# Editing an antibody against a DUF4339 domain-containing protein

The surface that the antibody covered was a patchwork of exposed nonpolar side chains and acidic groups, spread over loops and short helical stretches. It belonged to a DUF4339 domain-containing protein from an Erysipelotrichaceae bacterium. Every structure and binding effect described here was a computational prediction, not a measurement.

Target sequence: MDKVWYYMKSDRQKFGPFSDDELVGLIRNGILEGKDFIWMPDLEGWLRIEDTIYSVFIAEEERTEE

Starting antibody Fv: VH: QVQLVESGGGVVQPGRSLRLSCASSGFTFSSYNMHWVRQPPGKGLEWVAFINVDGSRKYYSDSVKGRFTISRDNSKNTVYLQMNSLRAEDTALYYCARESDDEELSNAFEYWGQGTLVTVSS VL: EIVLTQSPSSLSASVQDRVTITCRASQVVLNYVAWFQQKPGKAPKLLIYAADRLQSGVPSRFRGSGSGTDFTLTISSLQPEDFATYYCQQVMLKKRTFGGGTKVDIK

Structure prediction before any mutation:
Amino acid sequence: MDKVWYYMKSDRQKFGPFSDDELVGLIRNGILEGKDFIWMPDLEGWLRIEDTIYSVFIAEEERTEE
Amino acid sequence: QVQLVESGGGVVQPGRSLRLSCASSGFTFSSYNMHWVRQPPGKGLEWVAFINVDGSRKYYSDSVKGRFTISRDNSKNTVYLQMNSLRAEDTALYYCARESDDEELSNAFEYWGQGTLVTVSS
Amino acid sequence: EIVLTQSPSSLSASVQDRVTITCRASQVVLNYVAWFQQKPGKAPKLLIYAADRLQSGVPSRFRGSGSGTDFTLTISSLQPEDFATYYCQQVMLKKRTFGGGTKVDIK
């Protein structure tokens, strides 16, 4: 519900804010990938999606490339 | 019935190595991420290591990184912990735990083994 | 790393008491907190997931609450089988962390 998430891809440009559902949708649709970063207020730094619980939404094909 | 059984613990001197095993049954092992958690005698729980379903992702606590290696053999339904350069502070009961594959459970540790004791002493 | 600070570290209580245990995270974890019960000589048992969801087979006297950084486990009417040590865990990161534990003893 609340829009708190920001993401950053390899170009280091920041986008947001997004809700949890919007973030999940971006991951499921392949717009965001496991090596992309997310952050919200009160986190000390950016987190790779693959290092978080949101990794469960990453498409299977993307998971096997590495 | 889900079952996890750890083995390979024992008494060793500092600087030596041990390999722990966690044999599983009662579920599709290859569908689950697995963890090691340890508990020093009389102390709290400390997460140690993570391995995903195919072994492509591994994470370690800072206290063991570089010394311990988690691995799995999905054909044997077994997860392993190779512990090198053991220290006195590694003395603990070592549990394996199965991460839920259900999004509603938020990847909680539903099932744990009984643990295997590792004692590192001079 | 996300550090979890539990309080109190121990408490004494009587059967039918209301018991409250707190867990504070050093960074925001939303609702990605689990609670475990551990009895001496036994493996931990999952009680609560997603901060406030009761695991199957866990009595309804257990209640989890909180979000963000501050979380609470409440036992509404303590029973003899509830004397144990309780741990919170953050599950937002694959690198999990546990709180230090809260031992609940018989008064």
């Amino acid at each position: 519900m609340d829009k708190v998430w920001y993401y950053m891809k390899s170009d280091r440009q920041k986008f947001g804010p997004f809700s949890d559902d919007e973030l999940v949708g971006l991951i499921r649709n392949g717009i965001l990938e496991g090596k992309d970063f997310i952050w919200m207020p009160d986190l000390e730094g950016w987190l790779r999606i693959e290092d978080t619980i949101y990794s469960v939404f990453i498409a299977e094909e993307e998971r096997t490339e590495e | 019935q889900v079952q996890l059984v750890e083995s390979g613990g024992g008494v060793v001197q500092p600087g030596r190595s041990l390999r722990l095993s966690c044999a599983s049954s009662g579920f599709t092992f290859s569908s689950y991420n697995m963890h090691w958690v340890r508990q020093p005698p009389g102390k709290g729980l400390e997460w140690v290591a993570f391995i995903n379903v195919d072994g492509s992702r591994k994470y370690y606590s800072d206290s063991v990184k570089g010394r311990f290696t988690i691995s799995r053999d999905n054909s044997k339904n077994t997860v392993y912990l190779q512990m090198n350069s053991l220290r006195a502070e590694d003395t603990a009961l070592y549990y394996c735990a199965r991460e839920s594959d259900d999004e509603e459970l938020s990847n909680a540790f539903e099932y744990w083994g009984q643990g295997t004791l590792v004692t590192v002493s001079s | 790393e996300i550090v979890l600070t539990q309080s109190p570290s121990s408490l004494s209580a009587s059967v039918q008491d209301r018991v409250t245990i707190t867990c504070r995270a050093s960074q925001v974890v939303l609702n990605y907190v689990a609670w475990f019960q551990q009895k001496p000589g036994k493996a931990p048992k999952l009680l609560i997931y997603a901060a406030d969801r009761l695991q199957s087979g866990v009595p309804s006297r257990f209640r989890g609450s909180g979000s963000g950084t501050d979380f609470t486990l409440t036992i509404s009417s303590l029973q003899p089988e509830d004397f144990a040590t309780y741990y919170c865990q953050q599950v937002m990161l694959k690198k999990r962390t546990f709180g230090g534990g809260t031992k609940v003893d018989i008064k």

Numbering runs sequentially along each chain, without an antibody numbering scheme. Antibody residues are marked heavy or light, and all others belong to the target.

At the start, light Val28 and light Leu30 in CDR-L1 covered the region around Trp5, Met40 and Leu43, while light Tyr32 lay against Ile53 and Tyr54. CDR-L3 made backbone hydrogen bonds with Asp51 and Ile53. Heavy Arg57 and heavy Tyr59 in CDR-H2 engaged the acidic pair Glu50 and Asp51, and heavy Glu103 in CDR-H3 formed a salt bridge with Arg28.

## Heavy aspartate 54 to proline, light tyrosine 32 to glutamate

The mutant combining heavy aspartate 54 to proline with light tyrosine 32 to glutamate scored far below the start. Heavy Asp54 had made no lasting contact, whereas light Tyr32 had covered Ile53 and hydrogen-bonded to Tyr54. The mutant could not be placed reliably. A carboxylate probably suited that partly nonpolar site poorly, though proline could also have distorted CDR-H2.

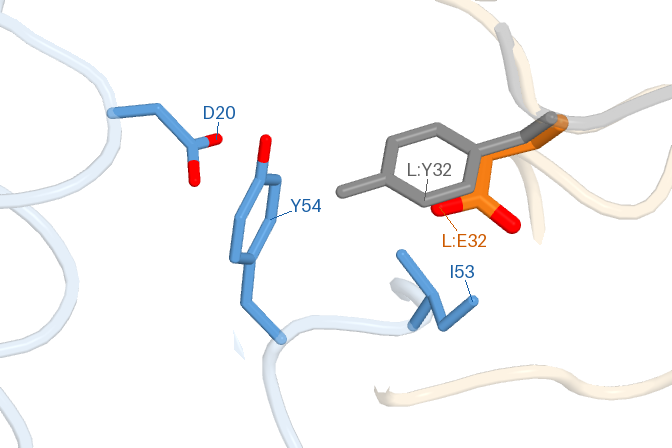
Light tyrosine 32 to glutamate, overlaid on the earlier pose near Asp20, Ile53 and Tyr54, with the old side chain gray, the new one orange and target residues blue. These views use one predicted model apiece and draw its polar contacts as dashes; the discussion ignores those that don't recur across predictions.

## Heavy valine 53 to glutamate, light lysine 94 to threonine

Changing heavy valine 53 to glutamate and light lysine 94 to threonine was predicted to weaken binding. Heavy Val53 had only grazed Arg63, while light Lys94 in CDR-L3 had rested on Asp51 and hydrogen-bonded to its backbone and to Ser55. No dependable structure emerged, and the effects of the edits could not be separated.

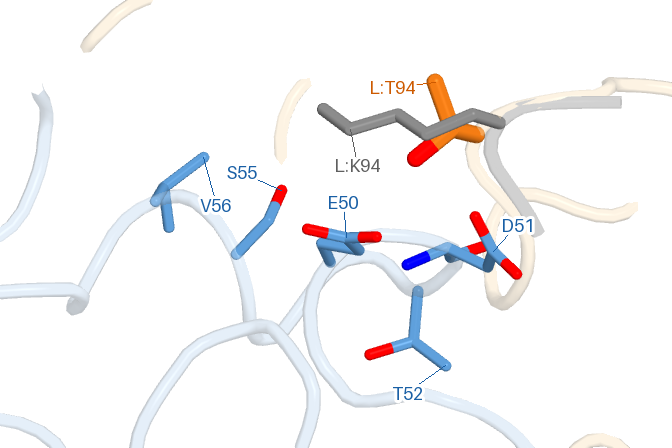
Light lysine 94 to threonine, beside Asp51, Thr52 and Ser55.

## Light tyrosine 32 to proline

For light tyrosine 32 to proline, the predicted effect was negative, so the starting design remained the current lead. The new contacts were uncertain, but proline offered neither a broad ring for Ile53 nor a hydroxyl for Tyr54.

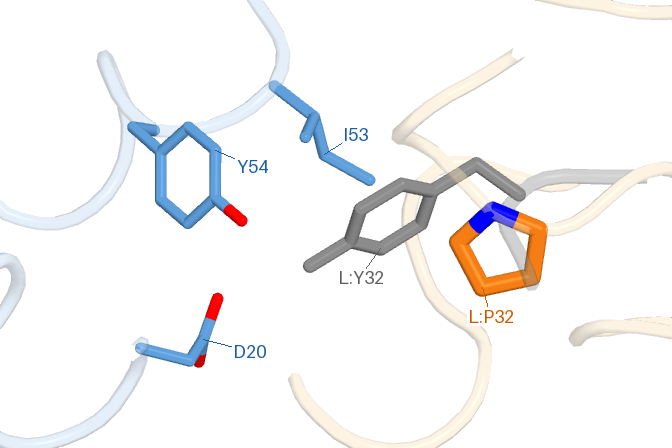
Light tyrosine 32 to proline, overlaid on the earlier pose near Asp20, Ile53 and Tyr54.

## Heavy aspartate 102 to valine, light lysine 94 to isoleucine

Heavy aspartate 102 to valine, made with light lysine 94 to isoleucine, was predicted to strengthen binding, and both edits were carried forward. In CDR-H3, heavy Asp102 had lacked a stable partner, but valine reached Val56, and heavy Leu105 settled against Ile53. Light Ile94 kept the contacts with Asp51, gave up the Ser55 hydrogen bond and touched Thr52. Trading charges for nonpolar contact plausibly helped, although neither edit could be credited alone.

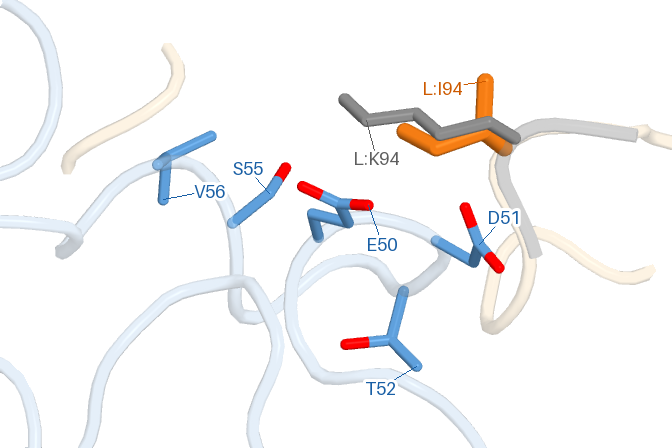
Light lysine 94 to isoleucine, beside Asp51, Thr52 and Ser55.

## Light tyrosine 32 to phenylalanine

The light tyrosine 32 to phenylalanine mutant scored below the current lead. In that lead, the tyrosine hydrogen-bonded to Asp20 as well as Tyr54. Phenylalanine preserved the ring contacts with Ile53 and Tyr54 but lost those bonds, suggesting that the hydroxyl itself mattered.

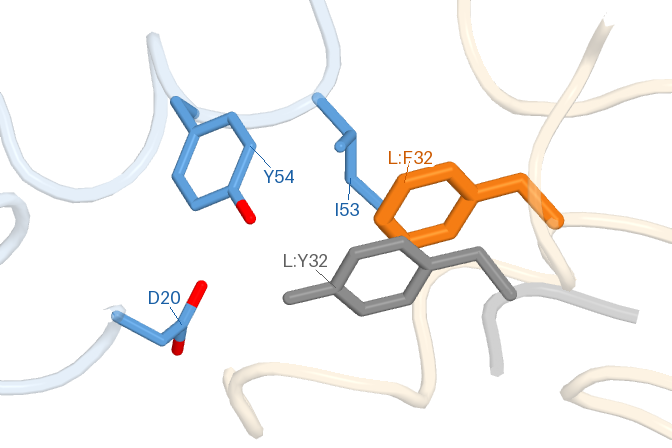
Light tyrosine 32 to phenylalanine, with Asp20, Ile53 and Tyr54.

## Heavy asparagine 52 to arginine

Heavy asparagine 52 to arginine had a positive predicted effect and joined the current lead. The short CDR-H2 asparagine had found no consistent partner, whereas arginine formed a salt bridge with Glu60. Reaching the target's acidic tail apparently outweighed the loss of a hydrogen bond between heavy Arg57 and the Glu50 backbone.

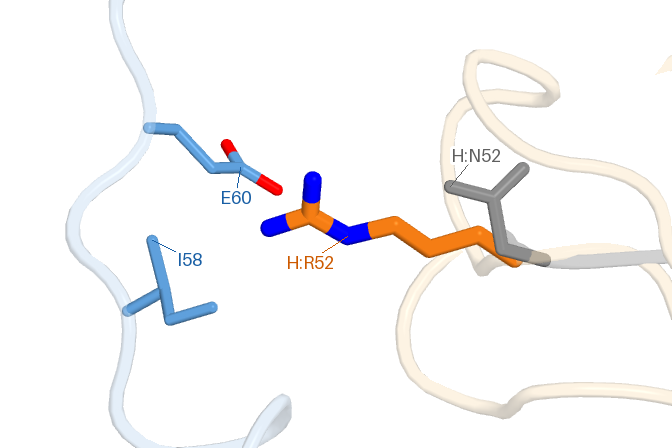
Heavy asparagine 52 to arginine, with Ile58 and Glu60.

## Heavy arginine 57 to asparagine, light leucine 93 to arginine

Together, heavy arginine 57 to asparagine and light leucine 93 to arginine were predicted to weaken binding greatly. Heavy Arg57 had formed salt bridges with Glu50 and Asp51, and light Leu93 in CDR-L3 had leaned on Leu47. The mutant's placement was unresolved. Removing a charge from acidic partners and adding one beside a nonpolar residue could each have been costly.

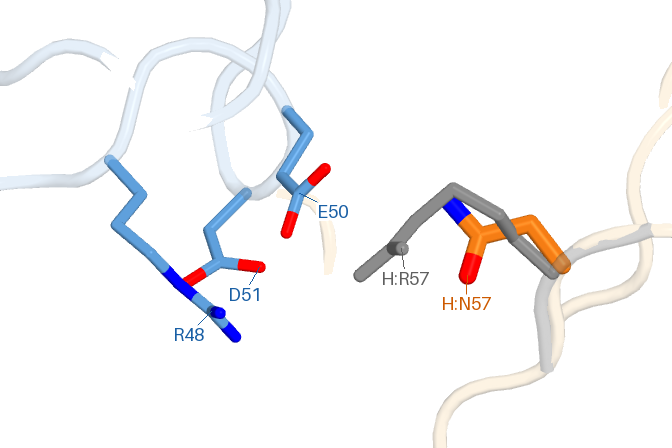
Heavy arginine 57 to asparagine, overlaid on the earlier pose near Arg48, Glu50 and Asp51.

## Heavy tyrosine 59 to glutamine, light tyrosine 32 to phenylalanine

Pairing heavy tyrosine 59 to glutamine with light tyrosine 32 to phenylalanine gave a mutant that scored below the current lead. Glutamine still hydrogen-bonded to Asp51 but lost the ring's packing there and the bond to the Glu50 backbone. Light Phe32 again lacked the bonds to Asp20 and Tyr54, and light Ile94 drew away from Thr52.

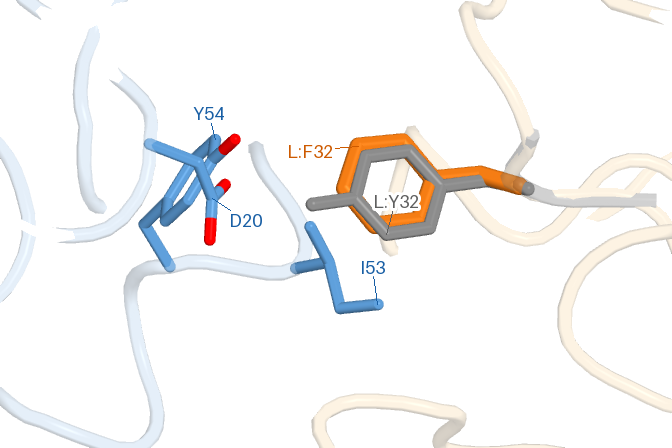
Light tyrosine 32 to phenylalanine, near Asp20, Ile53 and Tyr54.

## Light tyrosine 32 to phenylalanine, on its own

Made alone in the current lead, light tyrosine 32 to phenylalanine again had a negative predicted effect. The ring contacts survived and the hydrogen bonds disappeared. This edit could therefore have accounted for the preceding result, leaving the effect of heavy Gln59 unknown.

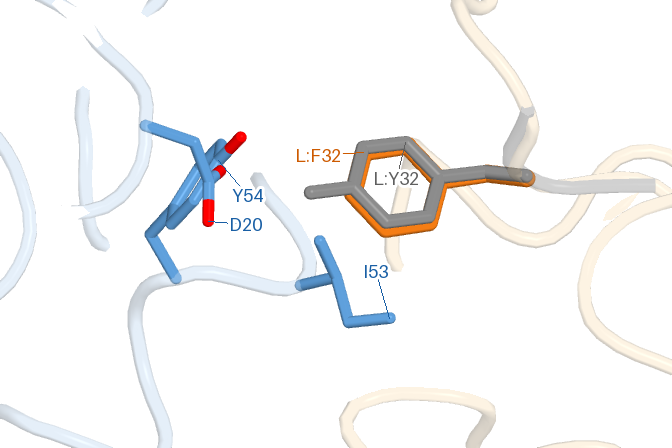
Light tyrosine 32 to phenylalanine, beside Asp20, Ile53 and Tyr54.

## Heavy tyrosine 59 to phenylalanine, light methionine 92 to glutamine

With heavy tyrosine 59 to phenylalanine and light methionine 92 to glutamine, the design scored far below the current lead. The tyrosine had hydrogen-bonded to Glu50 and Asp51, and the CDR-L3 methionine had paired backbone to backbone with Ile53. Either the missing hydroxyl or a polar amide near Ile53 might have been responsible, but no trustworthy structure was available.

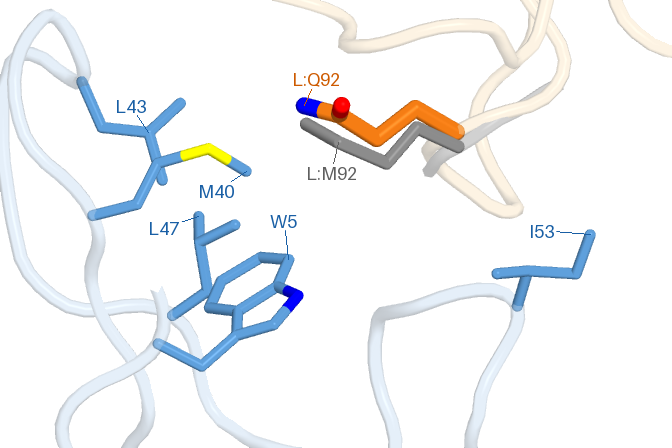
Light methionine 92 to glutamine, overlaid on the earlier pose near Met40, Leu43, Leu47 and Ile53.

## Light valine 28 to alanine, light leucine 30 to methionine

Light valine 28 to alanine plus light leucine 30 to methionine left predicted binding about the same, and neither was kept. Alanine stayed against Met40 and Asp42, adding a backbone hydrogen bond to the latter, while light Gln27 took over its contact with Leu43. Methionine retained Trp5 and Met40 and also reached Asp20. Gains and losses seemed to balance.

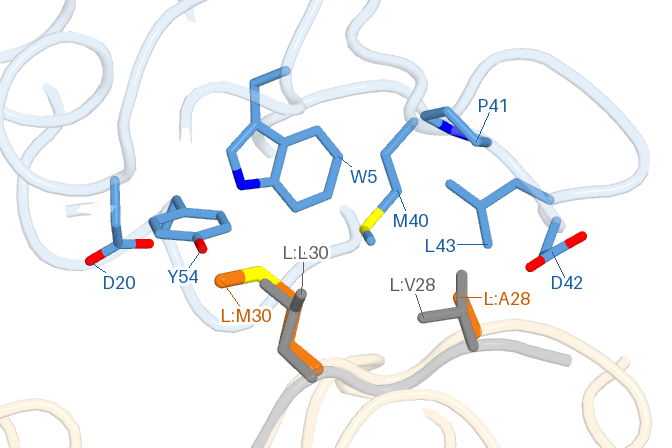
Light valine 28 to alanine and light leucine 30 to methionine, with Trp5, Asp20, Met40, Asp42 and Leu43.

## Light tyrosine 32 to valine

The predicted effect of light tyrosine 32 to valine was strongly negative. The mutant had no convincing orientation on the target. Valine was presumably too short to replace the ring against Ile53 and Tyr54, and its side chain could not form hydrogen bonds.

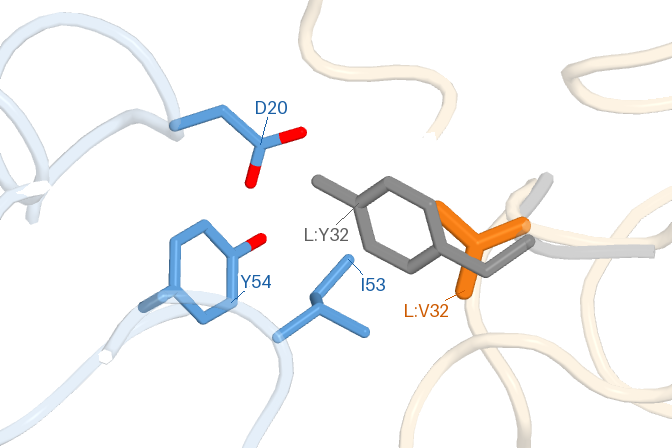
Light tyrosine 32 to valine, overlaid on the earlier pose near Asp20, Ile53 and Tyr54.

## Heavy arginine 57 to lysine

Heavy arginine 57 to lysine scored about level with the current lead and was not adopted. Lysine kept the salt bridge to Glu50 but lost the close packing there and the bridge to Asp51. Both side chains sat near the like charge of Lys35. A positive charge facing Glu50 appeared to be sufficient.

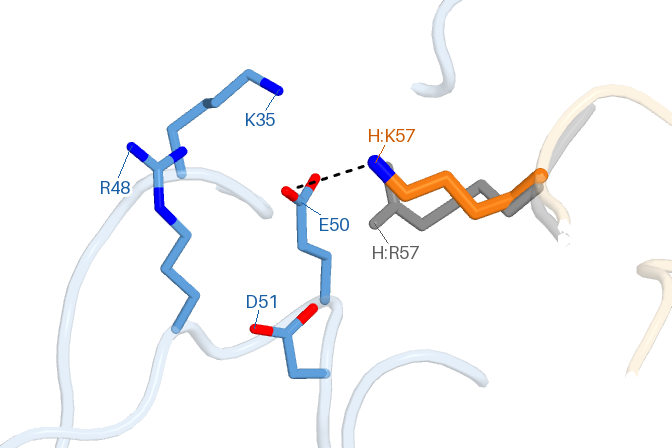
Heavy arginine 57 to lysine, with Lys35, Arg48, Glu50 and Asp51.

## Light valine 28 to isoleucine, light leucine 30 to histidine

Combining light valine 28 to isoleucine with light leucine 30 to histidine was predicted to weaken binding. Isoleucine lost Leu43 and histidine lost Trp5, though both still touched Met40. CDR-H2 also rearranged, gaining contacts with Val56 and Glu60 while shedding some with Glu50 and Asp51. Polar histidine may have covered the nonpolar patch less well, but it was not tested alone.

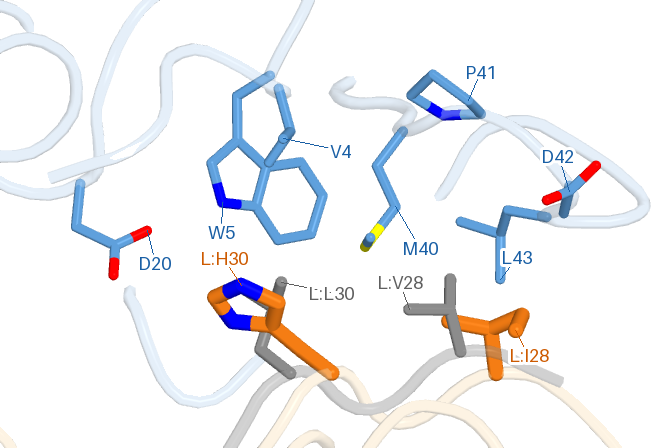
Light valine 28 to isoleucine and light leucine 30 to histidine, with Trp5, Met40, Asp42 and Leu43.

## Heavy asparagine 107 to aspartate

The heavy asparagine 107 to aspartate mutant scored below the current lead. Both versions of this CDR-H3 residue touched Ile53, and light Val28 even gained a backbone bond to Asp42, so the contacts did not explain the result. One possibility was the cost of stripping water from a charge beside a nonpolar surface.

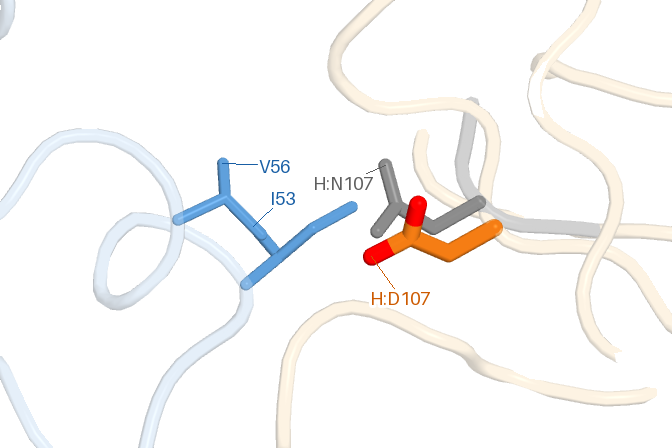
Heavy asparagine 107 to aspartate, with Ile53 and Val56.

## Light isoleucine 94 to histidine

Light isoleucine 94 to histidine was predicted to weaken binding sharply. Histidine kept the contacts with Asp51 and Thr52 and added hydrogen bonds to Ser55 and the Thr52 backbone. Elsewhere, light Leu93 reached Thr52, but heavy Leu105 left Tyr54 and light Tyr32 lost its bond to Asp20. The new hydrogen bonds apparently could not repay the disturbance of fitting a polar ring here.

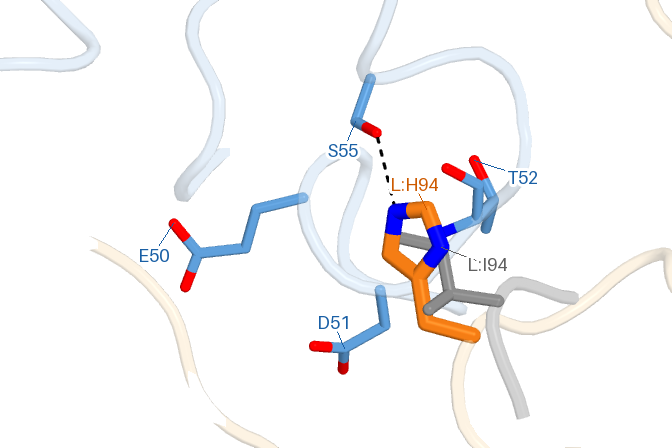
Light isoleucine 94 to histidine, with Asp51, Thr52 and Ser55.

## Heavy asparagine 107 to phenylalanine

Heavy asparagine 107 to phenylalanine scored above the current lead and was kept. Where asparagine had touched only Ile53, the ring spanned Ile53 and Phe57. The antibody shifted on the target: heavy Phe50 met Val56, heavy Tyr59 exchanged its Asp51 hydrogen bond for one to Ser55, and it replaced heavy Arg57 in packing against Glu50. Taken with the aspartate result, this suggested a preference for nonpolar bulk.

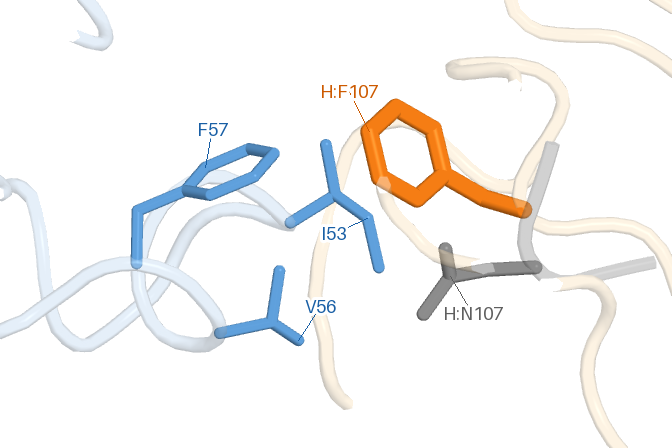
Heavy asparagine 107 to phenylalanine, with Ile53, Val56 and Phe57.

## The resulting design and the target's preferences

That mutant was the best overall and scored far above the start. It carried heavy asparagine 52 to arginine, heavy aspartate 102 to valine, heavy asparagine 107 to phenylalanine and light lysine 94 to isoleucine, and its interface was modelled with confidence.

Final antibody Fv: VH: QVQLVESGGGVVQPGRSLRLSCASSGFTFSSYNMHWVRQPPGKGLEWVAFIRVDGSRKYYSDSVKGRFTISRDNSKNTVYLQMNSLRAEDTALYYCARESDVEELSFAFEYWGQGTLVTVSS VL: EIVLTQSPSSLSASVQDRVTITCRASQVVLNYVAWFQQKPGKAPKLLIYAADRLQSGVPSRFRGSGSGTDFTLTISSLQPEDFATYYCQQVMLIKRTFGGGTKVDIK

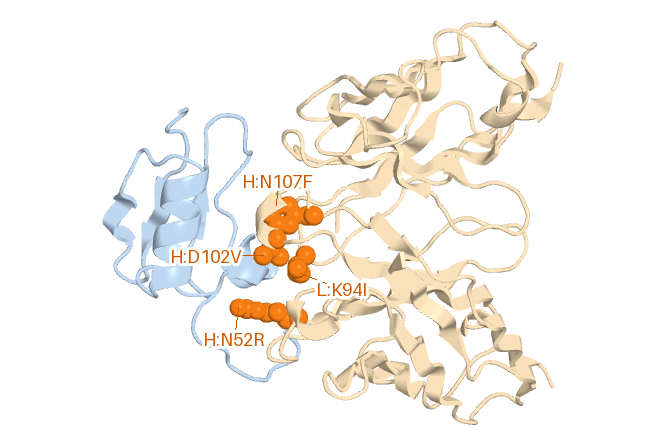
The whole final complex, with the target pale blue, the antibody pale orange and side chains that differ from the start as orange spheres.

The predictions favored nonpolar cover for Ile53, Val56 and Phe57, supplied by heavy Val102, heavy Leu105 and heavy Phe107. Alongside it, light Met92 and light Ile94 combined backbone hydrogen bonds with nonpolar packing. Light positions 28 and 30 tolerated another nonpolar pair near Trp5 and Met40. Light position 32 favored tyrosine, hydroxyl included, over every alternative tried.

In CDR-H2, the predictions favored long, positive side chains: arginine or lysine at heavy 57, facing Glu50, and arginine at heavy 52. In the final model, heavy Arg52 bonded to the backbone of Ser55 and Ile58 instead of bridging to Glu60, so its reach may have mattered as much as its charge. Heavy Tyr59 also supplied hydrogen bonds, though it was never edited alone.

The clearest things to avoid, as computed, were replacing light Tyr32, putting an acid at heavy 107 and putting histidine at light 94, despite the extra hydrogen bonds it offered.